# Shaping a minibinder against the methyltransferase RsmD

RsmD is a bacterial enzyme that methylates guanine 966 of 16S ribosomal RNA. The site studied here comprised an alanine-rich helix, a neighboring strand and nearby loops and helices, with several arginines around the edge.

Target sequence: MRIVAGRHRGRRLRAPAGQATRPTADRVREALFSMLGSVHGQRVLDLFAGTGALGLEAVSRGAAAAVFVERSAPALAALGANVQALGLNPEQAEIRAQTVRAALRRARERGETYDLVLVDPPYGQASALGGELSDALPALLGPGARVVTESDRHAPIELALPVVLTRRYGDTVIAIHHPPGDPAPR

Starting binder, 67 residues: MLTKEEKERKRNRLLKEFDEDWKKKKDPEERLKLLILFMKFIGFTYNPKTGTFRASTPEELREVYGR

The predicted pose of the binder on its target:
């Protein structure tokens, strides 16, 4: 897998050890960021970072910073190697070796807000997450923020947030949401 | 001071060694120690209070390599 566009276009990303799956994520990532439009200057939260593919794509495309949440040591090692290989400034990437629940709780305690939240959980976890994320995310969303979910069409992530856009790419469903009460989608 | 190519070779070697060592360890505390060490060598400092890795300061990098 590689970064599709921006400052780091064409850079290959290392996968975690023992990863057997070879996703078609490059095409799906291109489509997702086309739907998002500009991410310039945005603060990004990548909740299931893995290799960092989504969050690093956002940074490559001009996002100001990404916070990566990941708990798996092989994934964290690959993520760290990928961040270091891109030569990012220290403020562009922060890696939180935490569960999603702990990371969201701590982010709320610190009063953090994000412009873009990326939700791409491992297969098999998606159906349990919707309620927990729906409860936790609104406090973390800045004005005009977007929440992106990527899930399997047979087990989609359903958030209690306004849906702006849903697209399907094979068995993958991408949905973009806005904060509750946001006046108009863009 | 390493060139961009030397950094890449070192990073690849360290990641391969991490993957091999990680597979041999089953204890979660030992696995965390391996990760912290690997991340330190590639320029990240662990904060145990928050469970985060941040980019190492120049002084911290010197302590890893300049001793």
């Amino acid at each position: 897998m590689r970064i599709v566009a921006g400052r780091h276009r064409g850079r290959r990303l290392r996968a975690p050890a023992g990863q057997a799956t070879r996703p078609t994520a490059d095409r799906v990532r291109e489509a997702l960021f086309s739907m998002l439009g500009s991410v310039h200057g945005q603060r990004v939260l990548d909740l299931f970072a893995g290799t960092g593919a989504l969050g690093l794509e956002a940074v490559s495309r001009g996002a100001a910073a990404a916070v990566f949440v990941e708990r798996s040591a092989p994934a964290l090692a690959a993520l760290g190697a990928n961040v270091q290989a891109l030569g990012l400034n220290p403020e562009q990437a922060e890696i939180r070796a935490q569960t999603v629940r702990a990371a969201l709780r701590r982010a709320r305690e610190r009063g953090e807000t994000y412009d873009l939240v990326l939700v791409d959980p491992p297969y098999g976890q998606a159906s349990a997450l919707g309620g927990e994320l729906s409860d936790a995310l609104p406090a973390l969303l800045g004005p005009g923020a977007r929440v992106v979910t990527e899930s399997d069409r047979h087990a989609p992530i359903e958030l209690a947030l306004p849906v702006v856009l849903t697209r399907r790419y094979g068995d993958t469903v991408i949905a973009i949401h806005h904060p509750p009460g946001d006046p108009a989608p863009r | 001071m390493l060139t961009k190519e030397e950094k890449e070779r070192k990073r690849n070697r360290l990641l391969k060694e991490f993957d091999e060592d990680w597979k041999k360890k089953k204890d979660p505390e030992e696995r965390l120690k391996l990760l912290i060490l690997f991340m330190k060598f590639i320029g990240f400092t662990y904060n145990p209070k928050t469970g985060t890795f941040r980019a190492s300061t120049p002084e911290e990098l010197r302590e890893v390599y300049g001793r």

Every structure and binding outcome below came from computation, not from experiment. Each variant was built on, and compared with, the best design so far, called the template. All substitutions were in the binder.

## Variant 1: p.Asp19Trp, p.Phe38Met, p.Phe53Trp

Asp19 lay against target Ala17, and Phe38 against target Ala77. Phe53 paired its backbone with target Ile95 and rested on Ile95 and Ala97. The variant was predicted to bind far more weakly. It yielded no reliable pose, so the damage could not be traced to any one substitution.

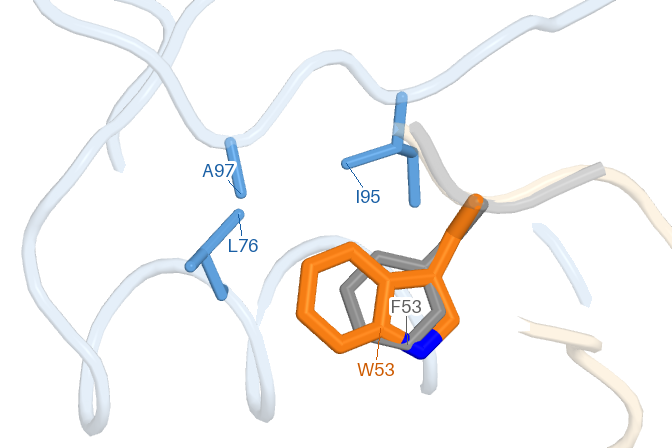
The binder's p.Phe53Trp beside target Leu76, Ile95 and Ala97, with the old side chain gray, the new one orange and target residues blue. Throughout, dashed lines are the polar contacts of just the one model drawn; the text counts only contacts that most of the models share.

## Variant 2: p.Phe38Tyr

Phe38, in the binder's second helix, touched target Ala77. With tyrosine there, the design was predicted to bind more tightly and became the template. The ring kept its contact and gained a hydrogen bond to the Ala77 backbone, a plausible benefit on a helix with few polar side chains. Target Gln84 also lost its hydrogen bond with binder Arg11 and gained one with the backbone of binder Gly43.

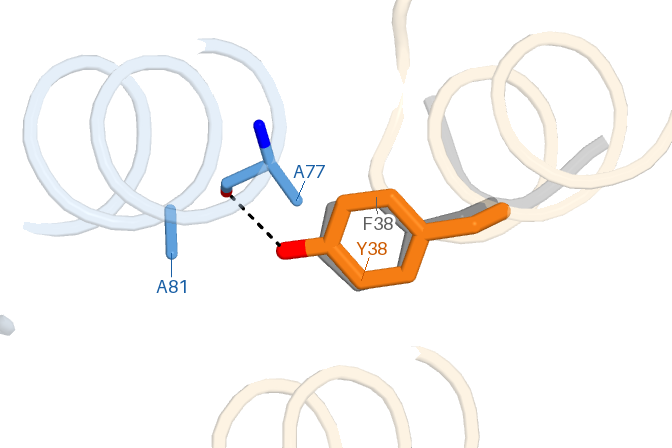
The binder's p.Phe38Tyr near target Ala77 and Ala81.

## Variant 3: p.Asp19Tyr, p.Gly51Lys

Asp19, in the first helix, touched only target Ala17, while Gly51, in the second strand, paired with the backbone of target Ala97. Tighter binding was predicted, and both substitutions were carried forward. Tyr19 spread across target Pro16, Ala17 and Pro74 and hydrogen-bonded to the Pro74 backbone. Lys51 simply kept the strand pairing. Aromatic rings sit well on prolines, which made tyrosine an appealing but unproven explanation.

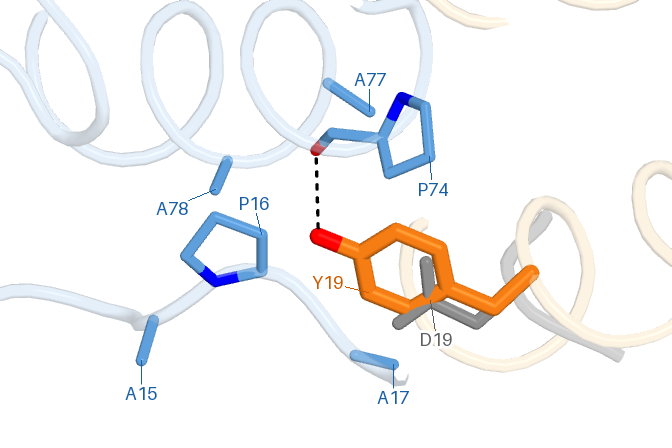
The binder's p.Asp19Tyr among target Ala15, Pro16, Ala17, Pro74, Ala77 and Ala78.

## Variant 4: p.Ile42Trp

Ile42 sat over target Gly80, its backbone hydrogen-bonded to target Gln84. This variant was predicted to bind more weakly and was dropped. Trp42 reached Ala77, Gly80, Ala81 and Gln84, but lost the backbone bond, while binder Tyr19 lost its Pro16 contact and its bond to Pro74. The large ring may have nudged the binder out of position.

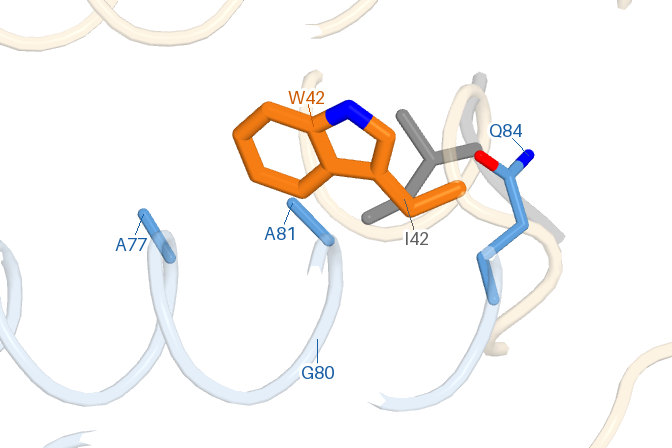
The binder's p.Ile42Trp near target Ala77, Gly80, Ala81 and Gln84.

## Variant 5: p.Glu8Ile, p.Phe18Leu, p.Phe44Lys

Glu8 formed a salt bridge with target Arg14, and Phe18 covered target Ala73 and Ala77. Phe44, in the first strand, contacted target Gly80, Val83, Gln84 and Ile95. Predicted binding was far weaker, so the template stayed. No dependable pose emerged. Placing a charged lysine on a largely nonpolar patch was a likely cost, though the other substitutions could have contributed.

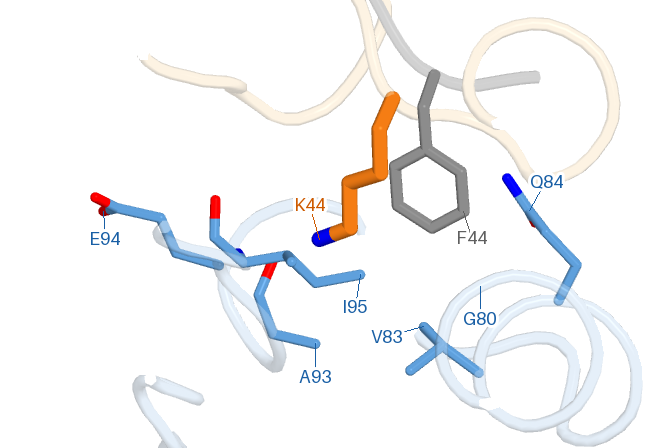
The binder's p.Phe44Lys, with the variant laid onto the earlier design's pose, near target Gly80, Val83, Gln84, Ala93, Glu94 and Ile95.

## Variant 6: p.Trp22Phe, p.Thr52Ile, p.Ala55Phe

Trp22 rested on target Ala73 and Pro74. On the second strand, Thr52 touched target Arg96, and Ala55 touched target Pro90. The trio was predicted to bind more tightly and formed the new template. Phe22 preserved the old contacts, Ile52 added Glu94, and Phe55 extended to Val83, Gln84 and Ala93. Broader nonpolar coverage probably helped, although no substitution was tested alone.

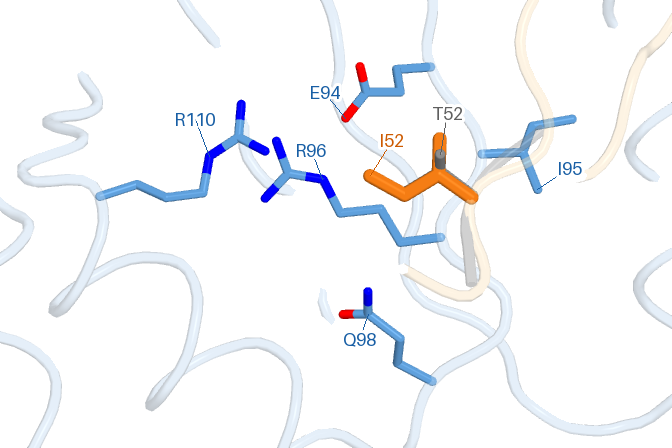
The binder's p.Thr52Ile near target Glu94, Ile95, Arg96, Gln98 and Arg110.

## Variant 7: p.Arg11Lys, p.Leu35Met, p.Phe55Ala

Binder Arg11 lay along target Gln84 and Ala85, and Leu35 met target Ala73, Leu76 and Ala77. Phe55 spanned target Val83, Gln84, Pro90 and Ala93. The prediction was for much weaker binding, and none was kept. Lys11 hydrogen-bonded to Gln84 but left Ala85, Met35 left Ala77, and Ala55 reached only Pro90. Binder Gly43 also lost its bond to Gln84. Together, these losses suggested a looser fit.

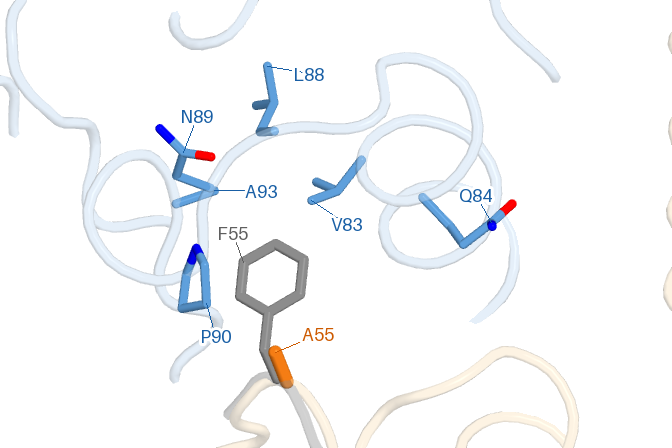
The binder's p.Phe55Ala near target Val83, Gln84, Leu88, Asn89, Pro90 and Ala93.

## Variant 8: p.Phe53Ser

Phe53 combined backbone pairing to target Ile95 with side-chain contact to Ile95 and Ala97. Serine alone was enough to make predicted binding far weaker, and it was rejected. The complex could not be modelled with confidence. Serine can make the same backbone bonds, so the ring probably anchored the strand or supported the binder's fold.

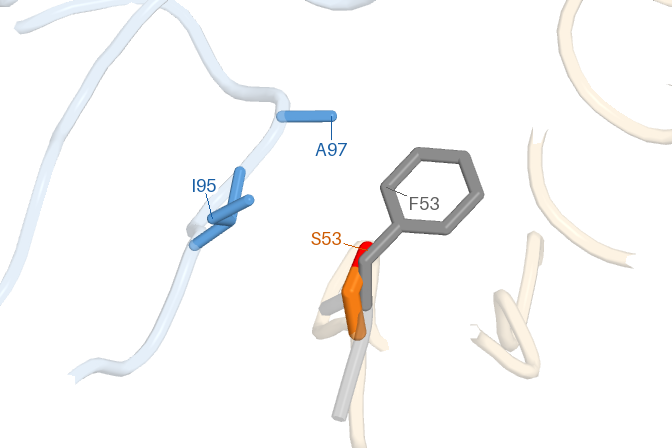
The binder's p.Phe53Ser beside target Ile95 and Ala97.

## Variant 9: p.Tyr19Arg

Tyr19 covered target Pro16, Ala17, Pro74 and Ala77 and hydrogen-bonded to the Pro74 backbone. The variant was predicted to bind about as tightly, leaving the template in place. Arg19 touched Ala17 and bonded to the backbone of target Ala15 instead. A long side chain able to reach a backbone carbonyl apparently served as well as the ring.

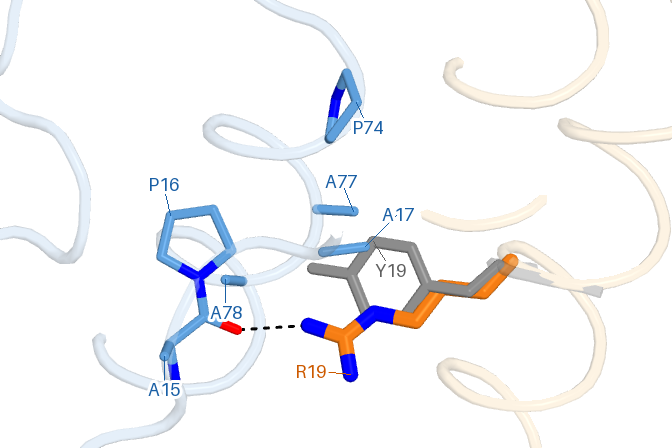
The binder's p.Tyr19Arg among target Ala15, Pro16, Ala17, Pro74, Ala77 and Ala78.

## Variant 10: p.Leu15Val

Leu15, in the first helix, bridged target Arg14 and Ala77. Valine was predicted to bind more weakly and was set aside. It no longer reached Ala77, and binder Glu8 lost its salt bridge to Arg14. Valine is shorter and less suited to helices, and either property could have mattered.

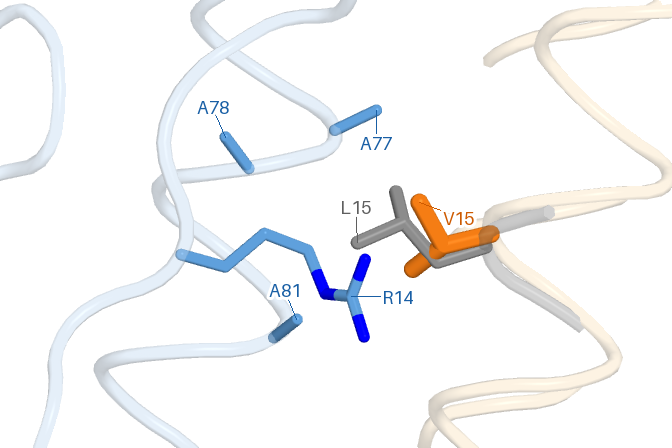
The binder's p.Leu15Val near target Arg14, Ala77, Ala78 and Ala81.

## Variant 11: p.Leu15Val, p.Thr50Ile, p.Lys51Glu

Leu15 touched target Arg14 and Ala77. The backbone of Thr50, in a loop, bonded to target Gln98 and Arg106, and Lys51 paired with target Ala97. Predicted binding fell sharply, and the template was retained. Ile50 and Glu51 kept those bonds, and Glu51 added a salt bridge to Arg106. However, Val15 only grazed Arg14, and binder Glu8, Arg11 and Tyr19 all lost contacts. The first helix seemed to have loosened, though valine alone had cost less.

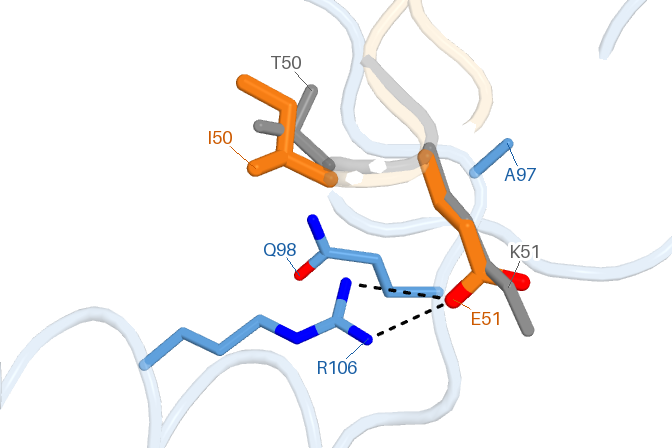
The binder's p.Lys51Glu and p.Thr50Ile near target Ala97, Gln98 and Arg106.

## Variant 12: p.Asn12His

Asn12 hydrogen-bonded to target Arg14. Histidine left predicted binding essentially unchanged and was not adopted. It kept the bond and also leaned against Arg14, suggesting that either polar side chain could do the job.

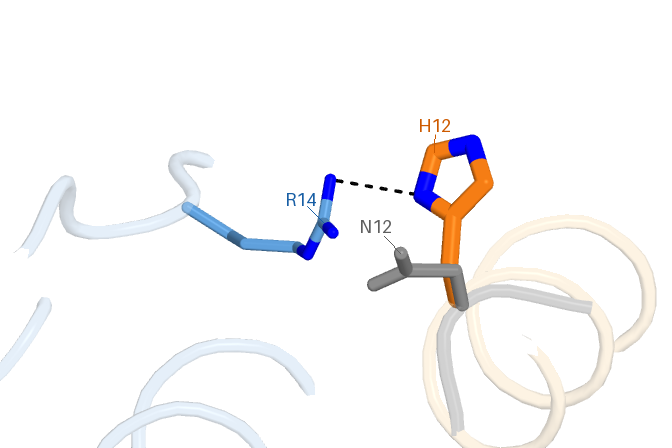
The binder's p.Asn12His beside target Arg14.

## Variant 13: p.Tyr38Phe, p.Lys51Tyr

Tyr38 touched target Ala77 and bonded to its backbone, while Lys51 paired with target Ala97. The pair was predicted to bind much like the template, which stayed. Phe38 gave up the hydrogen bond, and Tyr51 kept the pairing while settling against target Arg106. That contact may have offset the loss, or the hydroxyl at 38 may have mattered less by now.

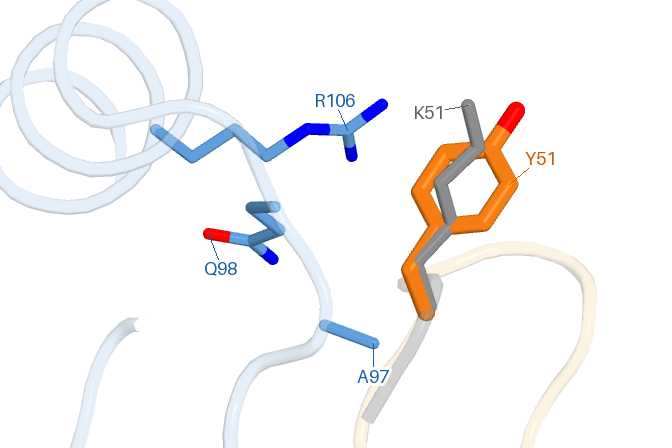
The binder's p.Lys51Tyr near target Ala97, Gln98 and Arg106.

## Variant 14: p.Lys49Glu, p.Lys51Glu

Lys49, in a loop, only brushed target Arg106, and Lys51 paired with target Ala97. Reversing both charges made little difference to predicted binding, so neither change was kept. Glu49 stayed marginal, while Glu51 formed a salt bridge with Arg106. Exposed salt bridges compete with water, which may explain the lack of gain.

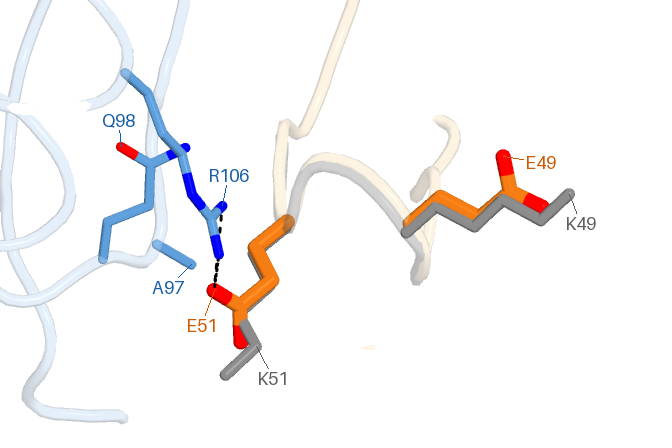
The binder's p.Lys51Glu and p.Lys49Glu near target Ala97, Gln98 and Arg106.

## Variant 15: p.Glu8Asp

Glu8 formed salt bridges with target Arg11 and Arg14. Predicted binding held about level, and the template stood. The shorter aspartate reached only Arg11, so the bridge to Arg14 appeared dispensable.

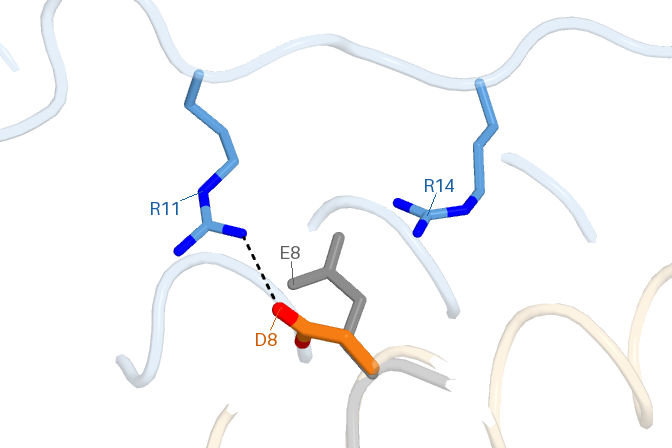
The binder's p.Glu8Asp near target Arg11 and Arg14.

## What the predictions favored

Variant 6 was the best design overall, predicted to bind far more tightly than the start. It carried p.Asp19Tyr, p.Trp22Phe, p.Phe38Tyr, p.Gly51Lys, p.Thr52Ile and p.Ala55Phe.

Final binder: MLTKEEKERKRNRLLKEFYEDFKKKKDPEERLKLLILYMKFIGFTYNPKTKIFRFSTPEELREVYGR

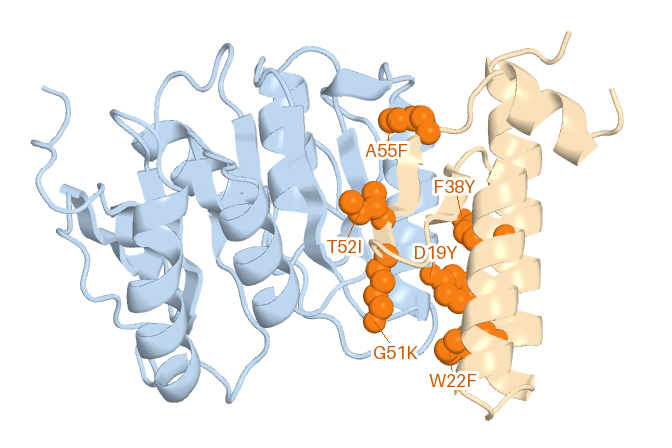
The final complex, with the target pale blue, the binder pale orange and side chains that differ from the start as orange spheres.

The predictions favored nonpolar coverage of the target's alanine-rich helix, supplied by binder Leu15, Phe18, Phe22, Leu35, Tyr38, Met39 and Ile42. Position 15 preferred leucine's reach, and position 42 the more compact isoleucine. Tyrosine at 38, and tyrosine or arginine at 19, offered hydrogen bonds to the target backbone.

Binder positions 51 and 53 paired with the target's strand, with Phe44, Ile52, Phe53 and Phe55 covering the surface around it. Phe53 had the clearest individual support, while evidence for the others came from combined substitutions.

Positions 8, 12, 49 and 51, near the target's arginines, tolerated change, and an added salt bridge brought no clear predicted gain. The changes to avoid were serine at 53, valine at 15, tryptophan at 42 and, less certainly, a charge at 44 or a small side chain at 55.